The target is the BnaA07g00760D protein of Brassica napus. The site considered here lies on two of its helical stretches, which mix nonpolar and charged side chains.

Target sequence: MKNQDQLEEAQGLLKAMVSFGQSKEARLSSNILCASNGFVLDCLQKIKEENAQLEEPLTAEQELTKSYEASIRQLQKYLSSSKSEVSKVESNMAALNEGKLSSLQVECTSLDQELQDMEVRARRGQTKSPDEPNQVTHVCIFRFTWQGEVDRARQAQRDAEKKLASMEA

The starting design is a 67-residue minibinder: SDDPESGIKMARKALTLFRAQFDGASKDEIRELADDYLDAAEEVDEIRGTTESTTLAREIVDEILNQ

Here is the predicted structure of the unmutated complex.
Amino acid sequence: MKNQDQLEEAQGLLKAMVSFGQSKEARLSSNILCASNGFVLDCLQKIKEENAQLEEPLTAEQELTKSYEASIRQLQKYLSSSKSEVSKVESNMAALNEGKLSSLQVECTSLDQELQDMEVRARRGQTKSPDEPNQVTHVCIFRFTWQGEVDRARQAQRDAEKKLASMEA
Amino acid sequence: SDDPESGIKMARKALTLFRAQFDGASKDEIRELADDYLDAAEEVDEIRGTTESTTLAREIVDEILNQ
Repeated sequence: MKNQDQLEEAQGLLKAMVSFGQSKEARLSSNILCASNGFVLDCLQKIKEENAQLEEPLTAEQELTKSYEASIRQLQKYLSSSKSEVSKVESNMAALNEGKLSSLQVECTSLDQELQDMEVRARRGQTKSPDEPNQVTHVCIFRFTWQGEVDRARQAQRDAEKKLASMEA
Repeated sequence: SDDPESGIKMARKALTLFRAQFDGASKDEIRELADDYLDAAEEVDEIRGTTESTTLAREIVDEILNQ
């Protein structure tokens, strides 16, 4: 009977010592895990701080990029408007070259001949007042000025043809 | 740039005036045609920023109307 009680007491002491050792191991493992968690938390905090330091420059670059994109869109609108204006000029040039300048030259030729006929008529004294010297004079003066108008029309045609040729090339 | 159409219009008005003068049109018709010629000359000068066509047109009209 007494040996049974001593064995139970010894088993209780061993159980308590084992439990104390297991508790000490659990405390050491918890301390190592806490230190590892502390290191990880410090690393995460440093990464979080570094990310926060980068957010401001990134936001500034994003806003600058948005500003450039807005400027590009405005320039694209201006370019489209300018292309429309150039197309209007080209249409006017093409119309002049396809008929209007040719028609204008026919008109210049017709008018030149009519003014020449009036000059001849005036020189032959077909006026009702043949002793009036200025009837011939003012027809001749105007016909001389008319040559300047013919030259302007020819130059306008050459300029239109040159512009059309440059557009087709 | 130059506008050859305005110069041609002026020339047509001048020719019409000269033809009417030589055909012995009425003085009222000649005044109307002279006014048309002057208006066309002013248009040419307005487009070109000059005074040459209006100056000549006034000289010619004055000679025609003072006969």

All structures and binding effects here are computed rather than measured, and may be mistaken. Each variant is compared with the parent, the best design up to that point. Substitutions are always in the binder.

## Variant 1: F18→L

F18 sits in binder helix 1. The starting design cannot be placed reliably on the target, so none of its residues has known partners. The F18→L variant is predicted to bind about as well. Its placement is also uncertain, which says little about the ring's value, and the parent stays.

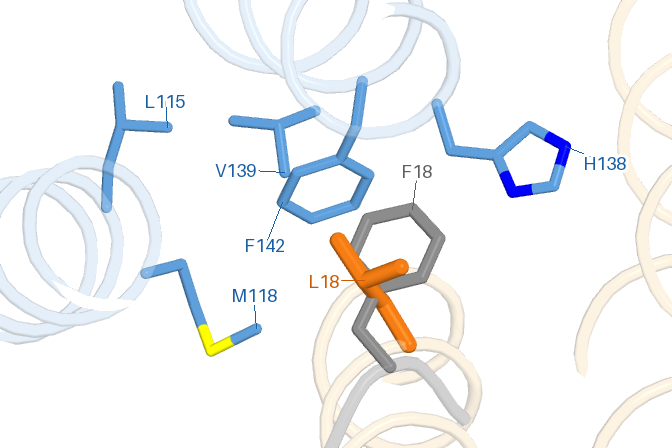
F18→L beside target L115, M118, H138, V139 and F142, with the old side chain gray, the new one orange and target residues blue. The close-ups each come from a single predicted structure, whose polar contacts are dashed; only those that persist from model to model count as bonds in the text.

## Variant 2: G7→K, L15→N, F22→Y

These helix 1 substitutions add a charge and two polar groups. With them present, the binder's hold is expected to loosen. The binding mode remains unresolved, so contacts cannot explain the loss.

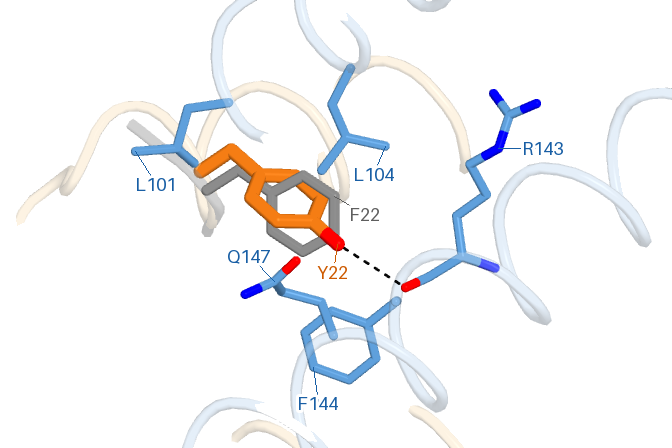
F22→Y, with the old binder laid onto the new pose, near target L101, L104, R143, F144 and Q147.

## Variant 3: R12→E, R19→L, F22→A

Helix 1 gives up two positive charges and a ring, and gains an acid. This binder underperforms the parent in predicted binding. Again there is no dependable placement to interpret.

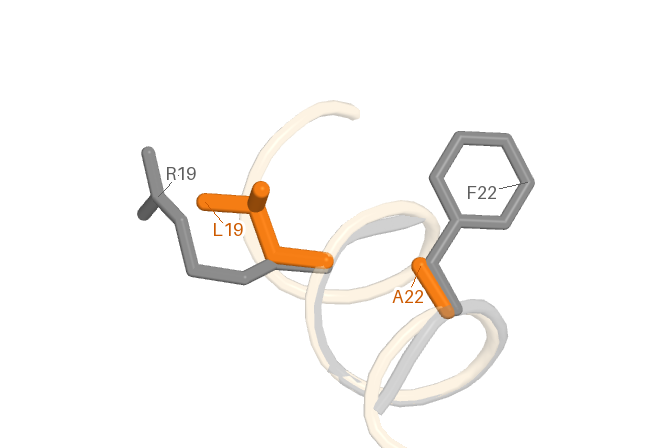
F22→A and R19→L, with the old binder laid onto the new pose and no target residue close enough to draw.

## Variant 4: E63→V

An acid in helix 3 becomes a branched nonpolar residue. The variant is predicted to bind worse. Without a settled complex the cause is unclear, though valine generally favors helices less than glutamate does.

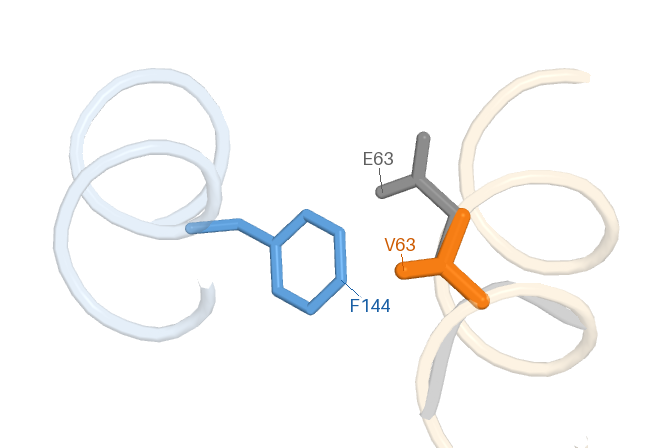
E63→V, with the old binder laid onto the new pose, near target F144.

## Variant 5: D2→Q, F22→H

One end of helix 1 loses a charge, and the other receives a smaller, polar ring. With both present, the modelled hold tightens, and this variant becomes the parent.

A defined complex now appears. Binder Q2 rests against target Q155 and A156, and binder H22 against target M118 and R121. Histidine may suit this partly nonpolar, partly charged spot, but the two effects cannot be separated.

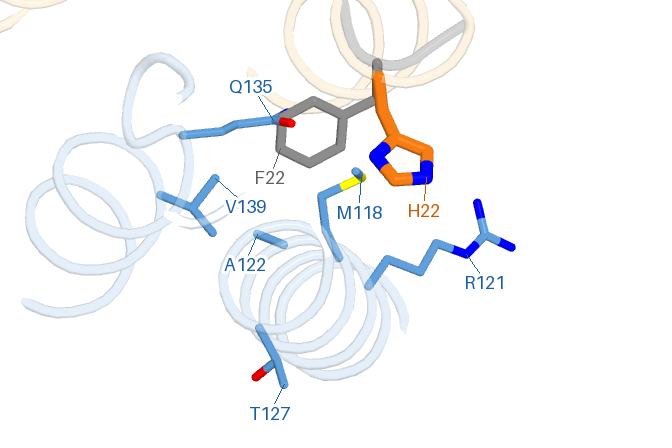
F22→H among target M118, R121, A122, T127, Q135 and V139.

## Variant 6: K9→E

K9, in helix 1, has no lasting contact with the target. Carrying K9→E, the binder falls far below the parent in predicted binding. Its placement becomes uncertain again. No lost contact accounts for this; the reversal may disturb the binder's helix or its overall charge balance.

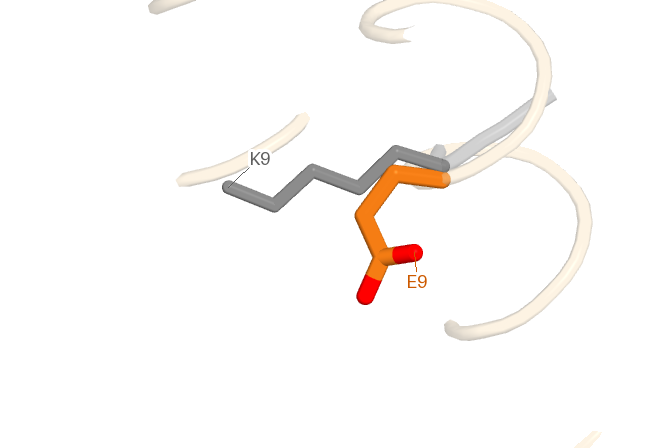
K9→E, laid onto the earlier design's pose, with no target residue close enough to draw.

## Variant 7: E52→P, E63→D, I64→M

All three lie in helix 3. E52 makes no persistent contact, E63 grazes target H138, and I64 leans on that same histidine. The variant is predicted to bind far better and becomes the parent.

P52 still has no steady partner, while D63 hydrogen-bonds to H138 and both D63 and M64 lie against it. Binder L15 gains contact with target M118, and binder D23 forms a salt bridge with target R121, although binder Q21 loses its hydrogen bond to H138. The shorter acid plausibly meets the histidine at a better distance, but the gain belongs to the set.

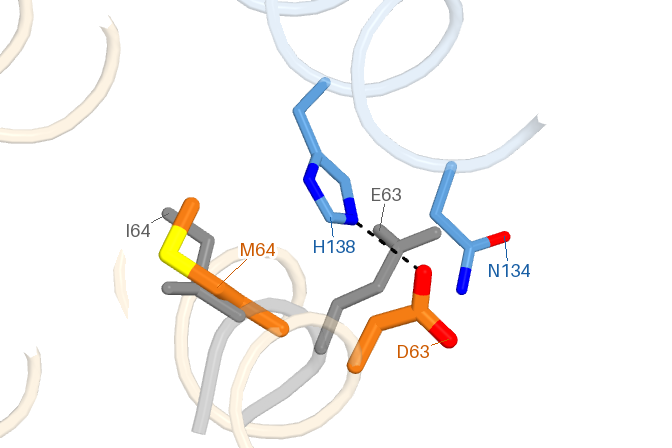
E63→D and I64→M beside target N134 and H138.

## Variant 8: A11→L, I60→K

A11 in helix 1 nestles against target F142 and W146, while I60 in helix 3 contacts target H138. With these substitutions, the hold is expected to loosen greatly. No reliable complex remains. Leucine may crowd the aromatic rings, or lysine may bring charge into a nonpolar contact.

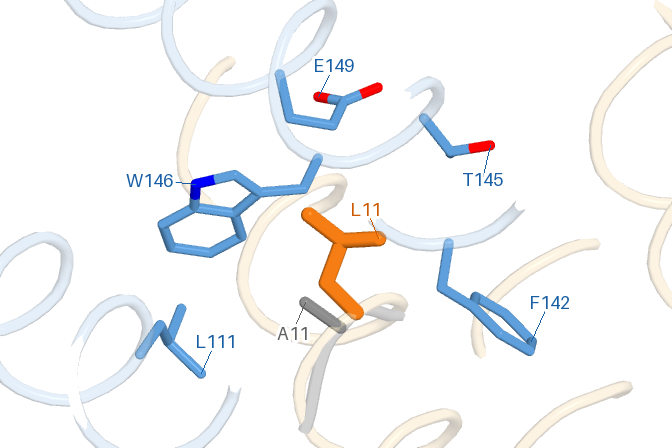
A11→L among target L111, F142, T145, W146 and E149.

## Variant 9: Q2→D, A14→S, L15→A

In helix 1, Q2 touches target Q155 and A156 and makes a backbone hydrogen bond with R152. A14 meets target F142, and L15 covers target E114, L115 and M118. This binder greatly underperforms the parent in predicted binding and has no clear placement. Shrinking L15 and putting a hydroxyl beside F142 probably weaken nonpolar packing, though restoring D2 may also contribute.

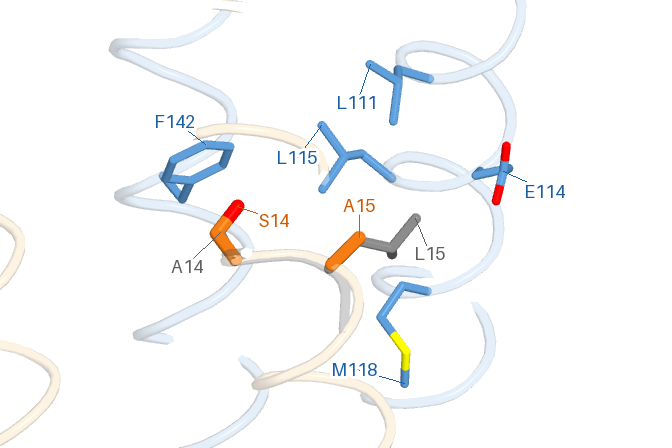
L15→A and A14→S, laid onto the earlier design's pose, near target L111, E114, L115, M118 and F142.

## Variant 10: F18→L, R19→E, D63→R

F18 fits among target L115, M118, H138, V139 and F142, with a backbone hydrogen bond to Q135. R19 pairs with target E114, despite the like charge of nearby R121, and D63 hydrogen-bonds to target H138. The variant is predicted to bind far worse, and its position is unresolved.

Either charge reversal could break a polar pairing. Leucine may also underfill the ring's space; its neutral result in variant 1 came from a parent with no defined interface.

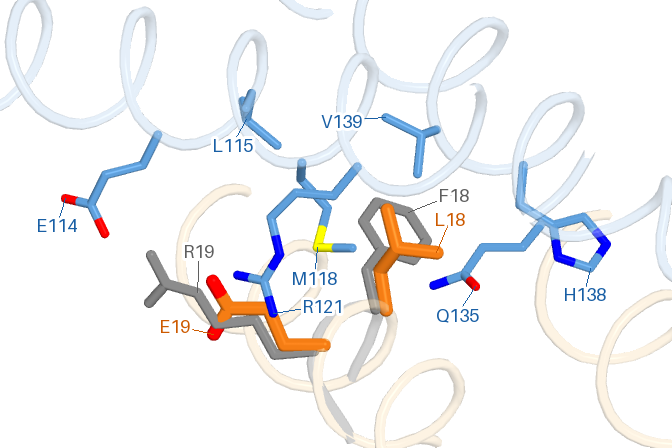
F18→L and R19→E, laid onto the earlier design's pose, near target E114, L115, M118, R121, Q135, H138 and V139.

## Variant 11: E5→K, H22→Y, D23→E

In helix 1, E5 touches target L104 and forms a salt bridge with K100. H22 contacts target M118, R121 and Q135, and D23 pairs with R121. With all three replaced, the computed hold loosens sharply.

Y22 keeps the same neighbors, but K5 only brushes L104 and E23 has no stable partner. Binder F18 also loses its M118 contact and its hydrogen bond to Q135. Losing salt bridges at both ends of the helix is a likely cause, and the larger ring may displace F18.

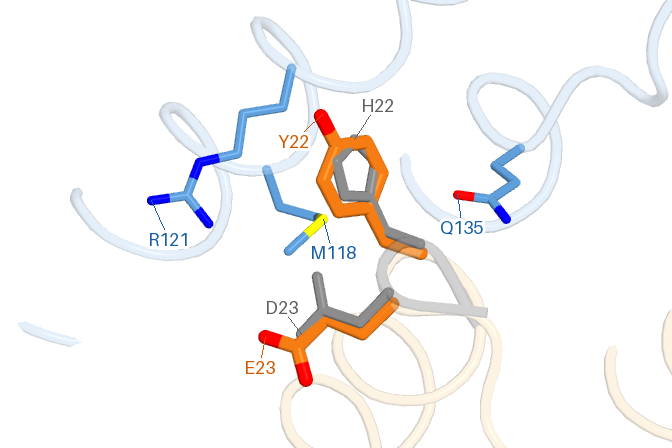
H22→Y and D23→E beside target M118, R121 and Q135.

## Variant 12: P4→I

P4, early in helix 1, rests on target A153 and A156. Carrying P4→I, the binder outperforms the parent in predicted binding and replaces it.

I4 touches target A153 and L104, bridging the two helical stretches, which probably explains the gain. Farther along, contact with target M118 passes from binder L15 to R19.

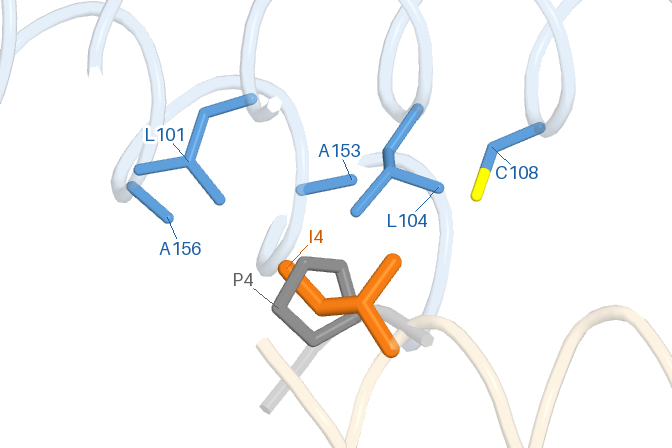
P4→I among target L101, L104, C108, A153 and A156.

## Variant 13: M64→L

M64 lies against target H138. The M64→L variant is predicted to bind far worse. L64 only skims the histidine, and a new contact between binder I8 and target W146 does not compensate. Methionine's longer, unbranched chain probably reaches the ring more easily. Isoleucine also made this contact, so shape seems to matter as well as nonpolar character.

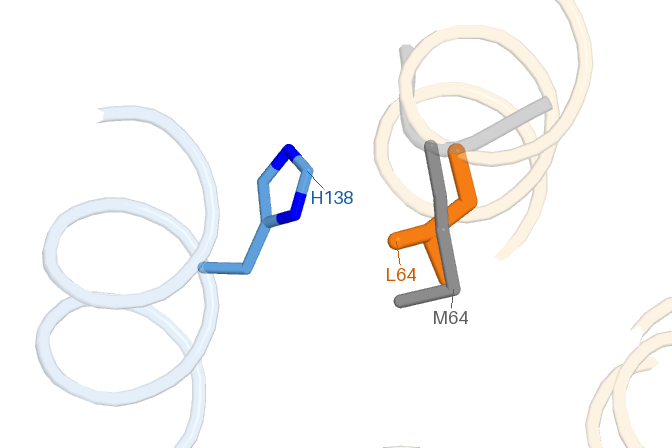
M64→L beside target H138.

## Variant 14: A14→V, R19→E, Y37→L

A14 and the helix 2 residue Y37 both contact target F142. R19 pairs with target E114 and touches M118. With these substitutions, the hold is expected to weaken greatly.

The binder shifts, and none of the new residues keeps a steady contact. Binder I4 and I8 leave target L104, and binder M10 leaves F142. A poorer fit around F142, repulsion from E114, or both could be responsible.

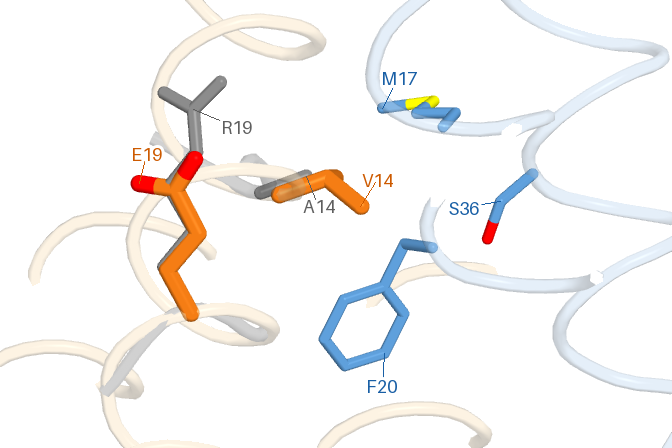
R19→E and A14→V, with the old binder laid onto the new pose, near target M17, F20 and S36.

## Variant 15: E5→K, R12→L, D63→Q

E5 pairs with target K100 and touches L104. R12, in helix 1, lies along target L111 and forms a salt bridge with E107, while D63 hydrogen-bonds to target H138. This binder falls far short of the parent in predicted binding, with no trustworthy placement. The likely cost is lost charge complementarity, though no single substitution is isolated.

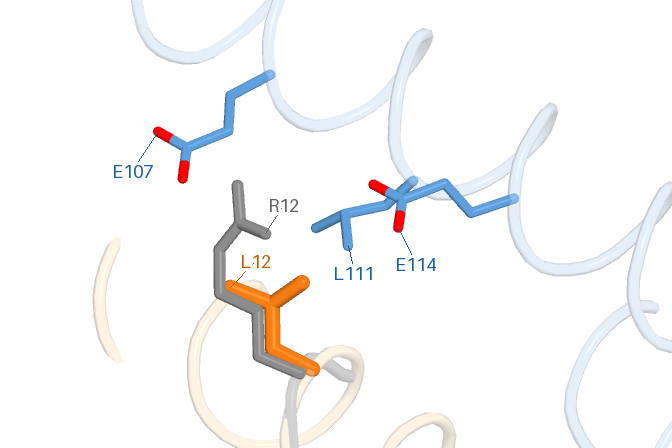
R12→L, laid onto the earlier design's pose, near target E107, L111 and E114.

## Variant 16: I8→Y, Q67→V

I8 in helix 1 sits among target L104, E107, C108 and L111, whereas the terminal Q67 has no regular partner. The variant is predicted to bind far worse and no longer docks in a defined way. Tyrosine is probably too bulky for the space around I8, but an effect of V67 cannot be excluded.

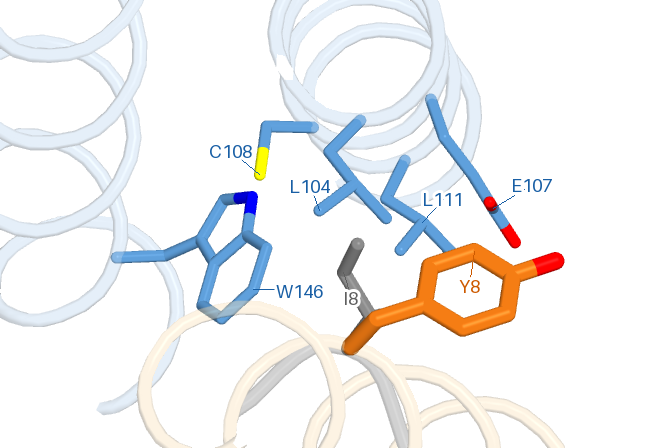
I8→Y, laid onto the earlier design's pose, near target L104, E107, C108, L111 and W146.

## The resulting design

The best design is variant 12, which carries D2→Q, P4→I, F22→H, E52→P, E63→D and I64→M. It has a confidently modelled interface and is predicted to bind far better than the start.

Final sequence: SQDIESGIKMARKALTLFRAQHDGASKDEIRELADDYLDAAEEVDEIRGTTPSTTLAREIVDDMLNQ

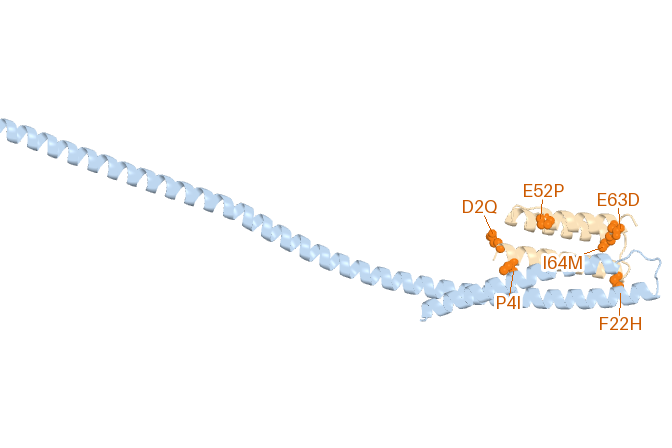
The final complex, with the target pale blue, the binder pale orange and side chains that differ from the start as orange spheres.

## What this target wants

The predictions favor a nonpolar face on binder helix 1: I4 and I8 against target L104, small alanines at 11 and 14 against target F142, and L15 and F18 against target L115. Binder H22 meets target M118 and R121. Charges border this face, with binder E5, R12, R19 and D23 pairing with target K100, E107, E114 and R121, respectively.

Helix 2 adds Y37 against target F142 and R48 paired with target E149. Helix 3 surrounds target H138 with nonpolar I60, a short acid at 63 and methionine at 64.

Single substitutions give the firmest advice: the predictions favor isoleucine over proline at 4, methionine over leucine at 64, and lysine over glutamate at 9, although K9 has no steady target contact. Combined substitutions suggest, less certainly, avoiding extra bulk at 8, 11 and 14, smaller side chains at 15 and 18, and removal or reversal of the paired charges.